# A minibinder against the helix and strand surface of a NIPSNAP protein

The target was a NIPSNAP protein from Pseudomonadota, or possibly a single domain of one. The site joined a helical surface to an adjacent strand and a nearby loop, and a 77-residue minibinder was modelled against it.

Target sequence: MSNSLWIHYARPRPHWYRLSETERREKQARWDQLAKQAIQAGAARIGVYHIRGQHDFQTVELWHFPDAEAAFAHWANLTAAAYNEWFAFSNNIGLPLENSAYEHAGS

Starting binder sequence: HVSEKLRSLAASIEVEVSGDGWVRVRLHLPNTNVLAAFKEGLRFYRSRGYDLRSASVLDDPDSPKFLILIMNFKKRQ

Modelled complex:
């Protein structure tokens, strides 16, 4: 089974800060729910990190998905929930090199 | 080297074929089409003996409803 790394860089767009605290919390709760759904379906969030001072992005998230299609489906769910309207982003998806494994479940 | 269905999902498509067996596909497309384009890219290039090795989805700050999808494929031995 091939495992896929999803590297997600993010920065709030300027108009994010014009929303009320309640509106920001509601949107964040929706995206957090989608993250929980992806994890329940087999993804793993490796970590979320501050990277201020690198490019324009403020944070990076590292995720492991069962395959690249699962990573793209998660991104599709986020965009259907308007995530990309409020956050600038970059997504990079990598597959394992032939001789390396992130973590083996067995064969 | 390009699927008609894939072309129909994008405002523009660029395909770069290298002599070392790599194909890079770059699409500028609506955000709603990204999953479909990814699936079609996989189907089209797998059927031609290529495997996906990496991909990117990049923000387009000049076109907020559009994204850039990049898929990198390598010819199987």
């Amino acid at each position: 089974m091939s495992n896929s790394l999803w590297i997600h860089y993010a920065r709030p767009r300027p108009h994010w800060y014009r929303l009320s605290e309640t509106e920001r919390r509601e949107k964040q709760a929706r995206w957090d729910q989608l993250a929980k759904q992806a994890i329940q379906a087999g993804a793993a969030r490796i970590g979320v990190y501050h990277i201020r001072g690198q490019h324009d992005f403020q944070t990076v998230e590292l995720w492991h998905f069962p395959d690249a299609e699962a990573a793209f489906a998660h991104w599709a769910n986020l965009t259907a929930a308007a995530y990309n309207e409020w956050f600038a982003f970059s997504n990079n998806i990598g597959l394992p090199l032939e001789n390396s494994a992130y973590e083996h479940a067995g064969s | 080297h390009v699927s008609e269905k894939l072309r129909s999902l994008a405002a523009s498509i660029e395909v770069e074929v290298s002599g070392d067996g790599w194909v890079r596909v770059r699409l500028h497309l609506p955000n709603t089409n990204v999953l479909a384009a990814f699936k079609e890219g996989l189907r089209f290039y797998r059927s031609r003996g290529y495997d996906l090795r990496s991909a990117s989805v990049l923000d387009d700050p000049d076109s907020p409803k559009f994204l850039i999808l990049i898929m990198n494929f390598k010819k199987r031995q």

All structures and binding outcomes described here were produced by computation, and none was measured.

On the target, the helical part of the site included A68, E69, F72, A73, W75, A76, T79 and N84. The strand part ran from A88 to L95, and the loop supplied R13. The binder laid its second helix against the helical part and paired its third strand with the target's strand through backbone hydrogen bonds. In each round, a script introduced mutations into the best design so far, called the template, and the variant was compared with it.

## The paired strands and the neighbouring helix

The first round introduced V57S in the binder's third strand. The valine had rested against target F72 and W75, with its backbone hydrogen-bonded to N91. Predicted affinity decreased relative to the template, which was retained. Serine kept the backbone bond and the W75 contact and added a hydrogen bond to N91, but no longer reached F72. Nearby, binder S56 lost its hydrogen bond to target N92. New contacts, including binder N31 with target T79, apparently did not compensate. Valine favors strands and offers a branched nonpolar surface, which probably suited F72 better than a small hydroxyl-bearing side chain.

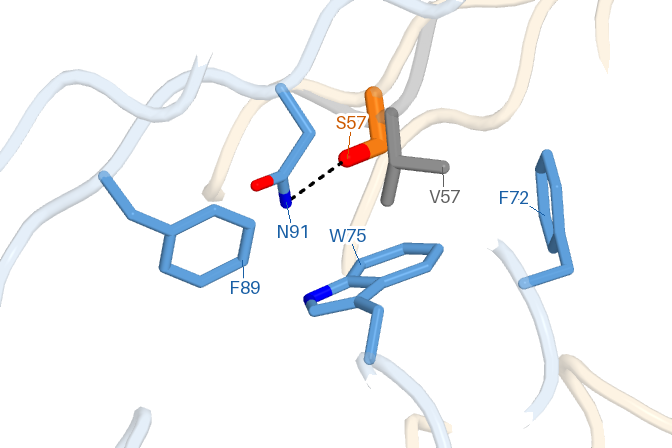
V57S is shown with target F72, W75, F89 and N91, with the old side chain in gray, the new one in orange and target residues in blue. In every panel, a dashed line is a polar contact in that particular model; some don't hold up in repeat predictions, and the text doesn't count them.

Round 2 combined Y45F+D59E. Y45, in the second helix, had no persistent contact with the target. D59, in the third strand, formed a salt bridge with target R13, touched F89 and hydrogen-bonded to its backbone. The variant outperformed the template in predicted binding and replaced it. F45 also stayed clear of the target, while E59 kept R13 and F89, gave up the hydrogen bond and reached A88. The longer glutamate may have fitted this edge well, but neither mutation was tested alone, and an indirect effect of F45 remained possible.

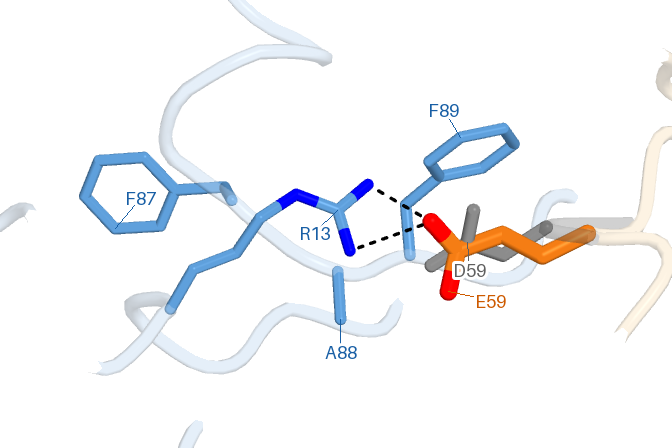
D59E is shown with target R13, F87, A88 and F89.

Round 3 made two changes in the second helix, L35V+F38Y. The leucine had covered target F72, A73 and A76, and the phenylalanine had lain against A68, E69 and F72. The pair was predicted to be strongly destabilizing for binding and was discarded. The variant could not be placed reliably on the target, so its contacts offered no explanation. Valine is shorter than leucine and less suited to a helix, and tyrosine adds a hydroxyl that needs room and a polar partner. Either change, or both, could have disturbed the fit.

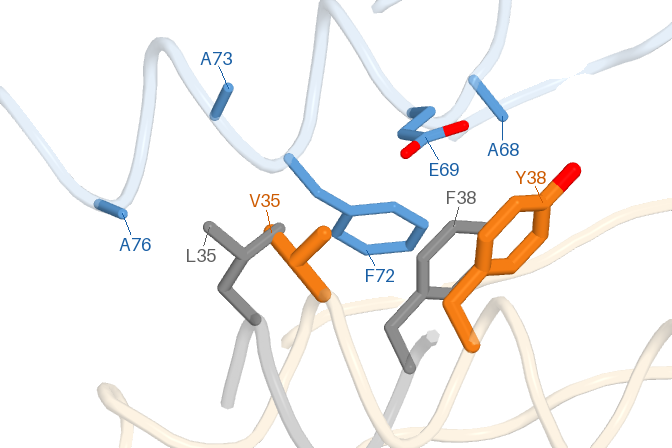
L35V+F38Y is shown with target A68, E69, F72, A73 and A76.

Round 4 introduced A36E at a position in the same helix that made no lasting target contact. With this mutation, binding was expected to persist essentially unchanged, and the template stayed. The glutamate found no partner on the target either, and presumably extended into solvent, where a charge is easily accommodated.

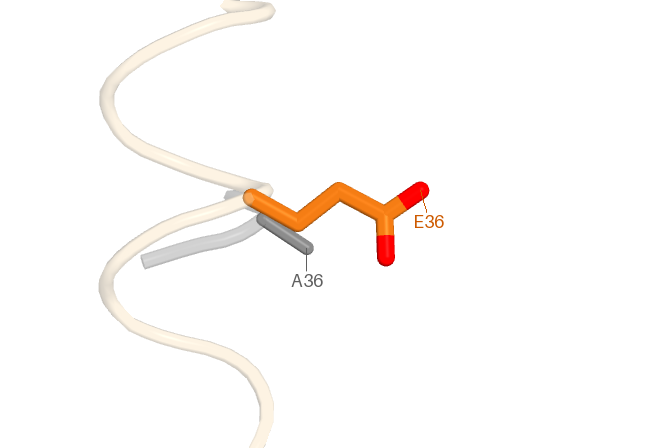
A36E is shown with no target residue close enough to be drawn.

Round 5 moved to the binder's fourth strand with L67Q, where leucine had leaned on target F89. The calculations indicated that the mutation favored complex formation, and the variant became the template. Glutamine retained F89 while also touching W75 and hydrogen-bonding to it. Tryptophan is largely nonpolar, but its ring NH can donate a hydrogen bond. Glutamine probably suited this spot because it offered both a short hydrocarbon stem and an amide able to accept such a bond.

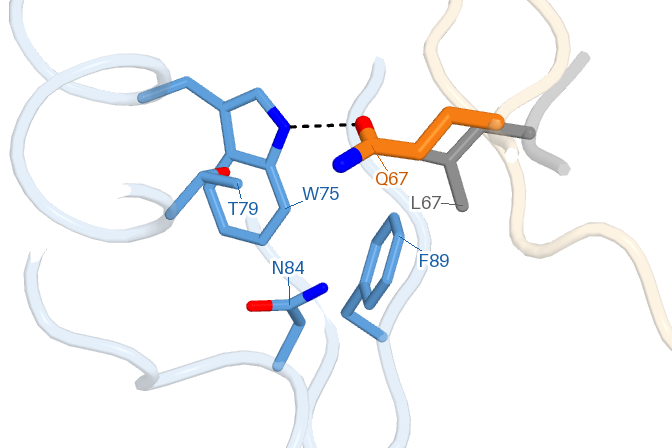
L67Q is shown with target W75, T79, N84 and F89.

## The helical face around target F72

Round 6 tested L35A, shortening the binder side chain that spanned target F72, A73 and A76. Computed affinity fell, and the template was kept. Alanine only grazed F72 and A76. The partners of target E69 also changed: binder K39 lost its contact and salt bridge, while L42 moved into contact and R46 formed a salt bridge instead. A methyl group was probably too small to fill the space over the target's alanines, and the helix may have shifted in response.

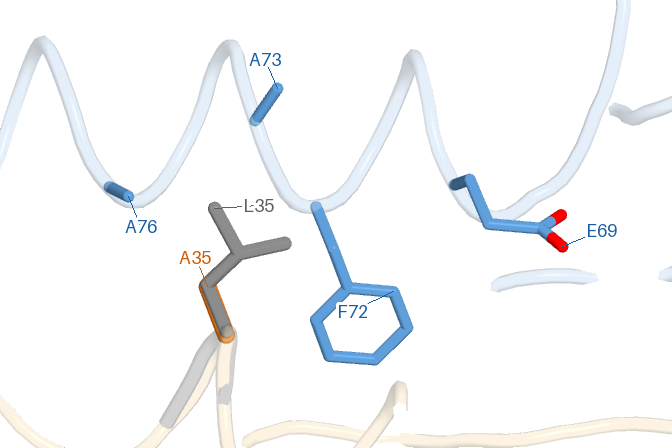
L35A is shown with target E69, F72, A73 and A76.

Round 7 paired N31V+L35Q in the second helix. The asparagine had touched target T79, and the leucine again lay over F72, A73 and A76. This variant roughly matched the template in predicted binding and was not adopted. V31 kept T79, whereas Q35 contacted only A76. Binder L42 gained contact with target E69 and the K39 salt bridge disappeared, suggesting that this bridge was dispensable. Glutamine may have preserved enough bulk at position 35, although a benefit from V31 could have masked a cost.

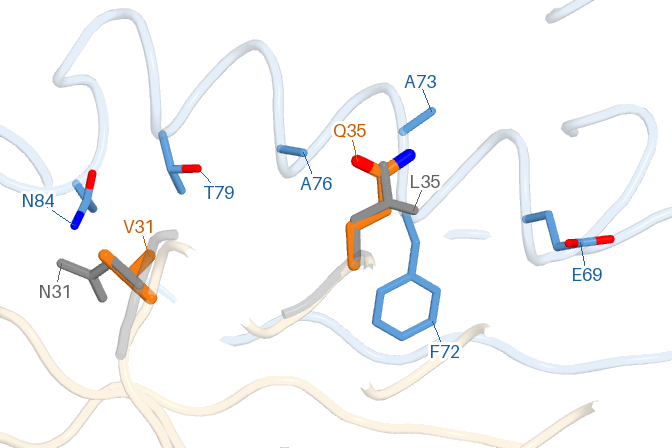
N31V+L35Q is shown with target E69, F72, A73, A76, T79 and N84.

Round 8 introduced N31L+F38V, replacing the binder's contact with target T79 and its ring against A68, E69 and F72. The computed verdict was neutral for binding, so the template remained. L31 merely brushed T79 and N84, and V38 held on to F72 alone. Unless the mutations offset each other, a smaller nonpolar group against F72 seemed sufficient at position 38.

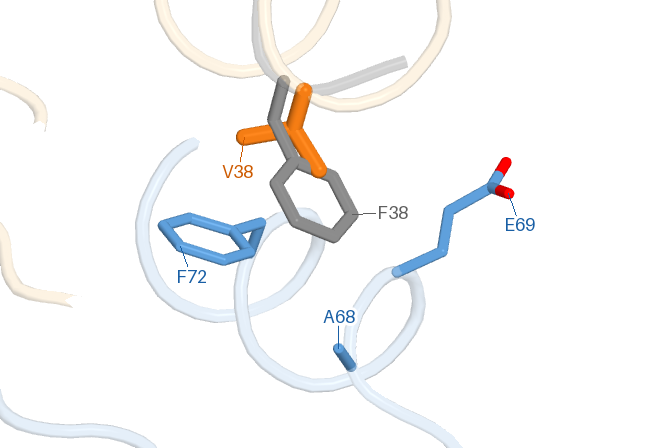
F38V is shown with target A68, E69 and F72.

## The third strand and the adjoining helical contacts

Round 9 applied A55K+E59L to the third strand. A55 had sat against target F72 with a backbone hydrogen bond to I93, while E59 paired with R13 and touched A88 and F89. Binding was expected to weaken greatly, and the variant was dropped. No dependable bound arrangement emerged. A long, charged lysine may have crowded the space beside F72, and leucine could not form a salt bridge with R13, but the two effects could not be separated.

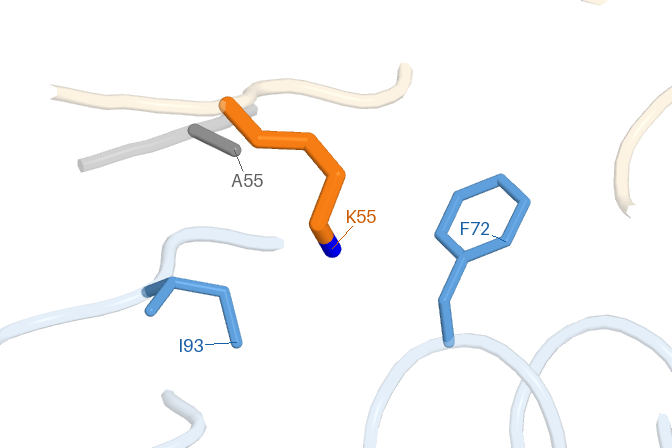
A55K is shown with target F72 and I93.

Round 10 tested R53S in the same strand. In this template, the arginine made a backbone hydrogen bond with target L95, and it lay against E98 and formed a salt bridge with it. The calculations found the mutation about neutral toward complex formation, and it was not carried forward. Serine retained only a faint contact with L95. The lost interactions probably contributed little, as is common for charge pairs at an interface margin where water competes for both partners.

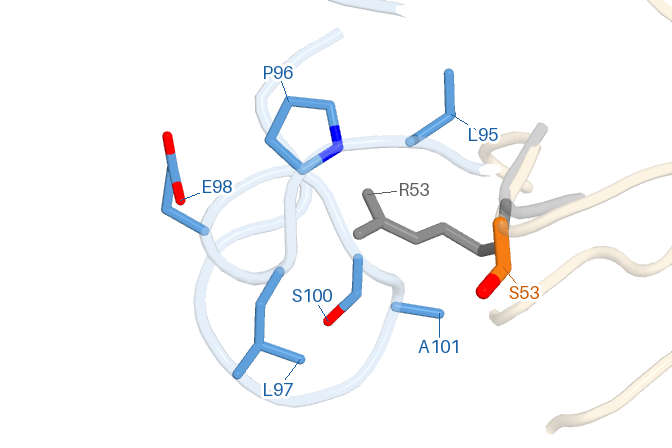
R53S is shown with target L95, P96, L97, E98, S100 and A101.

Round 11 returned to the helix with F38H, exchanging the ring that met target A68, E69 and F72. Modelled affinity declined, leaving the template in place. Histidine still touched E69 and F72 but lost A68, and binder L42 replaced K39 beside E69. Since valine had been tolerated in round 8, albeit with a second mutation, the smaller size was an unlikely explanation on its own. The polarity of histidine next to F72 was a more plausible cause.

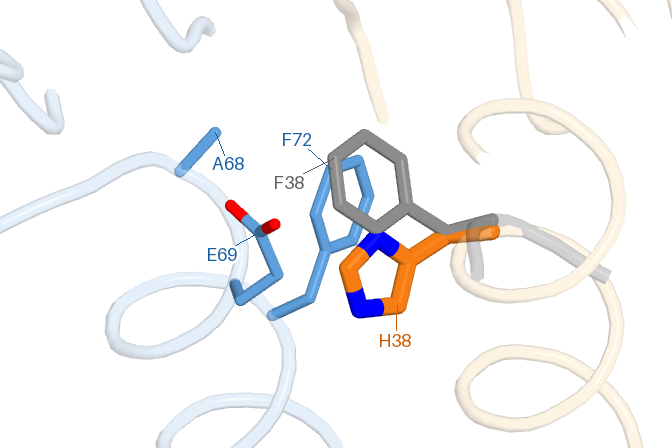
F38H is shown with target A68, E69 and F72.

Round 12 introduced S56T at the third-strand residue that hydrogen-bonded to target N92. The variant was predicted to bind about as well as the template, which was retained. Threonine made the same hydrogen bond, presumably because it preserved the hydroxyl, and its extra methyl group found no new contact.

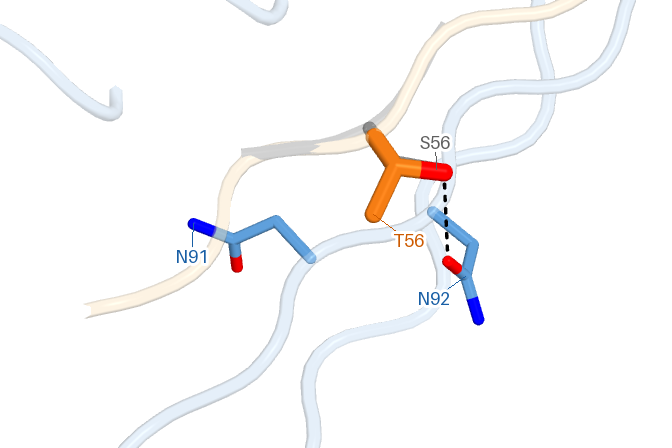
S56T is shown with target N91 and N92.

## The second helix and the borders of the site

Round 13 tested N31Y, near the start of the second helix, where asparagine lay against target T79. The mutation was computed to stabilize binding, and the variant became the template. Tyrosine touched the same residue, so the contacts alone did not explain the gain. Its broad ring may have covered T79 more fully than asparagine, or than the valine and leucine tried in earlier pairs.

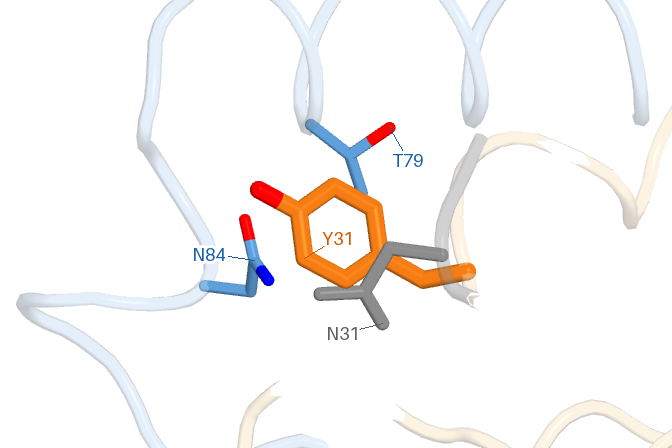
N31Y is shown with target T79 and N84.

Round 14 introduced L35G, removing the side chain that covered target F72, A73 and A76. Association with the target was expected to weaken, and the template stood. Glycine made no stable contact. As with alanine, binder L42 and R46 took over from K39 at target E69, and here binder R53 also hydrogen-bonded to the backbone of target P96. These additions probably could not offset the vacated space and glycine's tendency to loosen a helix.

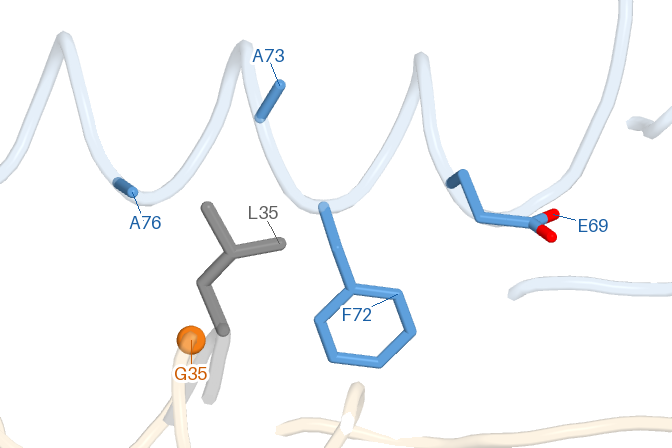
L35G is shown with target E69, F72, A73 and A76.

Round 15 made the mutation Y31H, replacing the tyrosine that rested on target T79. The calculations indicated that it disfavored complex formation, so tyrosine was kept. Histidine only skimmed T79 and N84, although binder V57 gained contact with target W75. An aromatic ring as such seemed insufficient, and the larger, less polar face of tyrosine probably mattered.

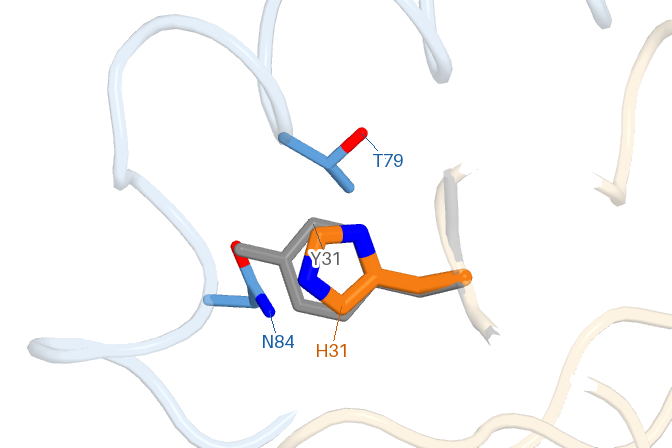
Y31H is shown with target T79 and N84.

Round 16 combined F38V+E59D. The phenylalanine had touched target A68, E69 and F72, and the glutamate had bridged to R13 while contacting A88 and F89. Predicted affinity was maintained, and the template was unchanged. V38 again kept only F72, while D59 preserved the salt bridge and F89 but lost A88. Either acid therefore appeared workable, which was a further reason not to credit the gain in round 2 to D59E alone.

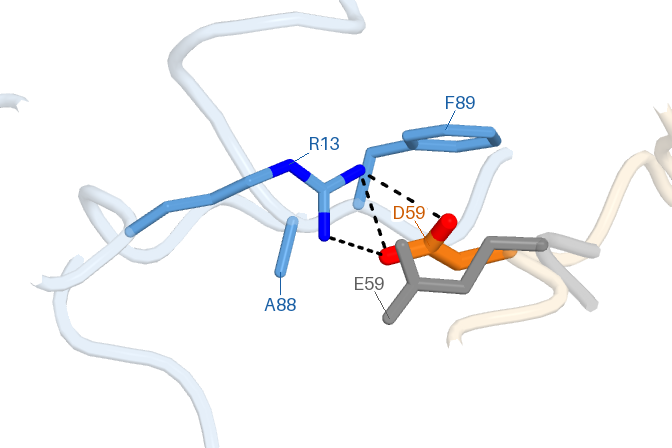
E59D is shown with target R13, A88 and F89.

## The interface as a whole

The best design was the template from round 13, carrying N31Y+Y45F+D59E+L67Q. It was predicted to bind far better than the starting design, and its interface was modelled with confidence.

Final binder sequence: HVSEKLRSLAASIEVEVSGDGWVRVRLHLPYTNVLAAFKEGLRFFRSRGYDLRSASVLEDPDSPKFQILIMNFKKRQ

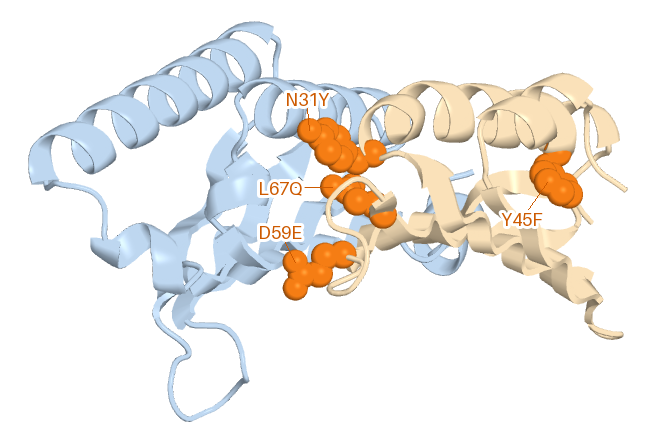
The whole final complex is shown with the target in pale blue, the binder in pale orange and the side chains that differ from the start as orange spheres.

The predictions favored a nonpolar cluster around target F72, formed by binder V34, L35, F38, A55, V57 and L69, beside a strand paired with target N91, I93 and L95. Position 35 appeared to need bulk, preferably leucine, while position 38 suited phenylalanine and tolerated valine in paired mutations. Around this core, the calculations preferred tyrosine at 31 against target T79 and glutamine at 67 against W75 and F89. They were also consistent with an acid at 59 facing R13 and with serine or threonine at 56 facing N92. Positions 36 and 53 accepted the changes tried.

The predictions argued against alanine or glycine at 35, histidine at 31 or 38, and serine at 57. They argued most strongly against L35V+F38Y and A55K+E59L, although the responsible mutation in each pair remained unknown.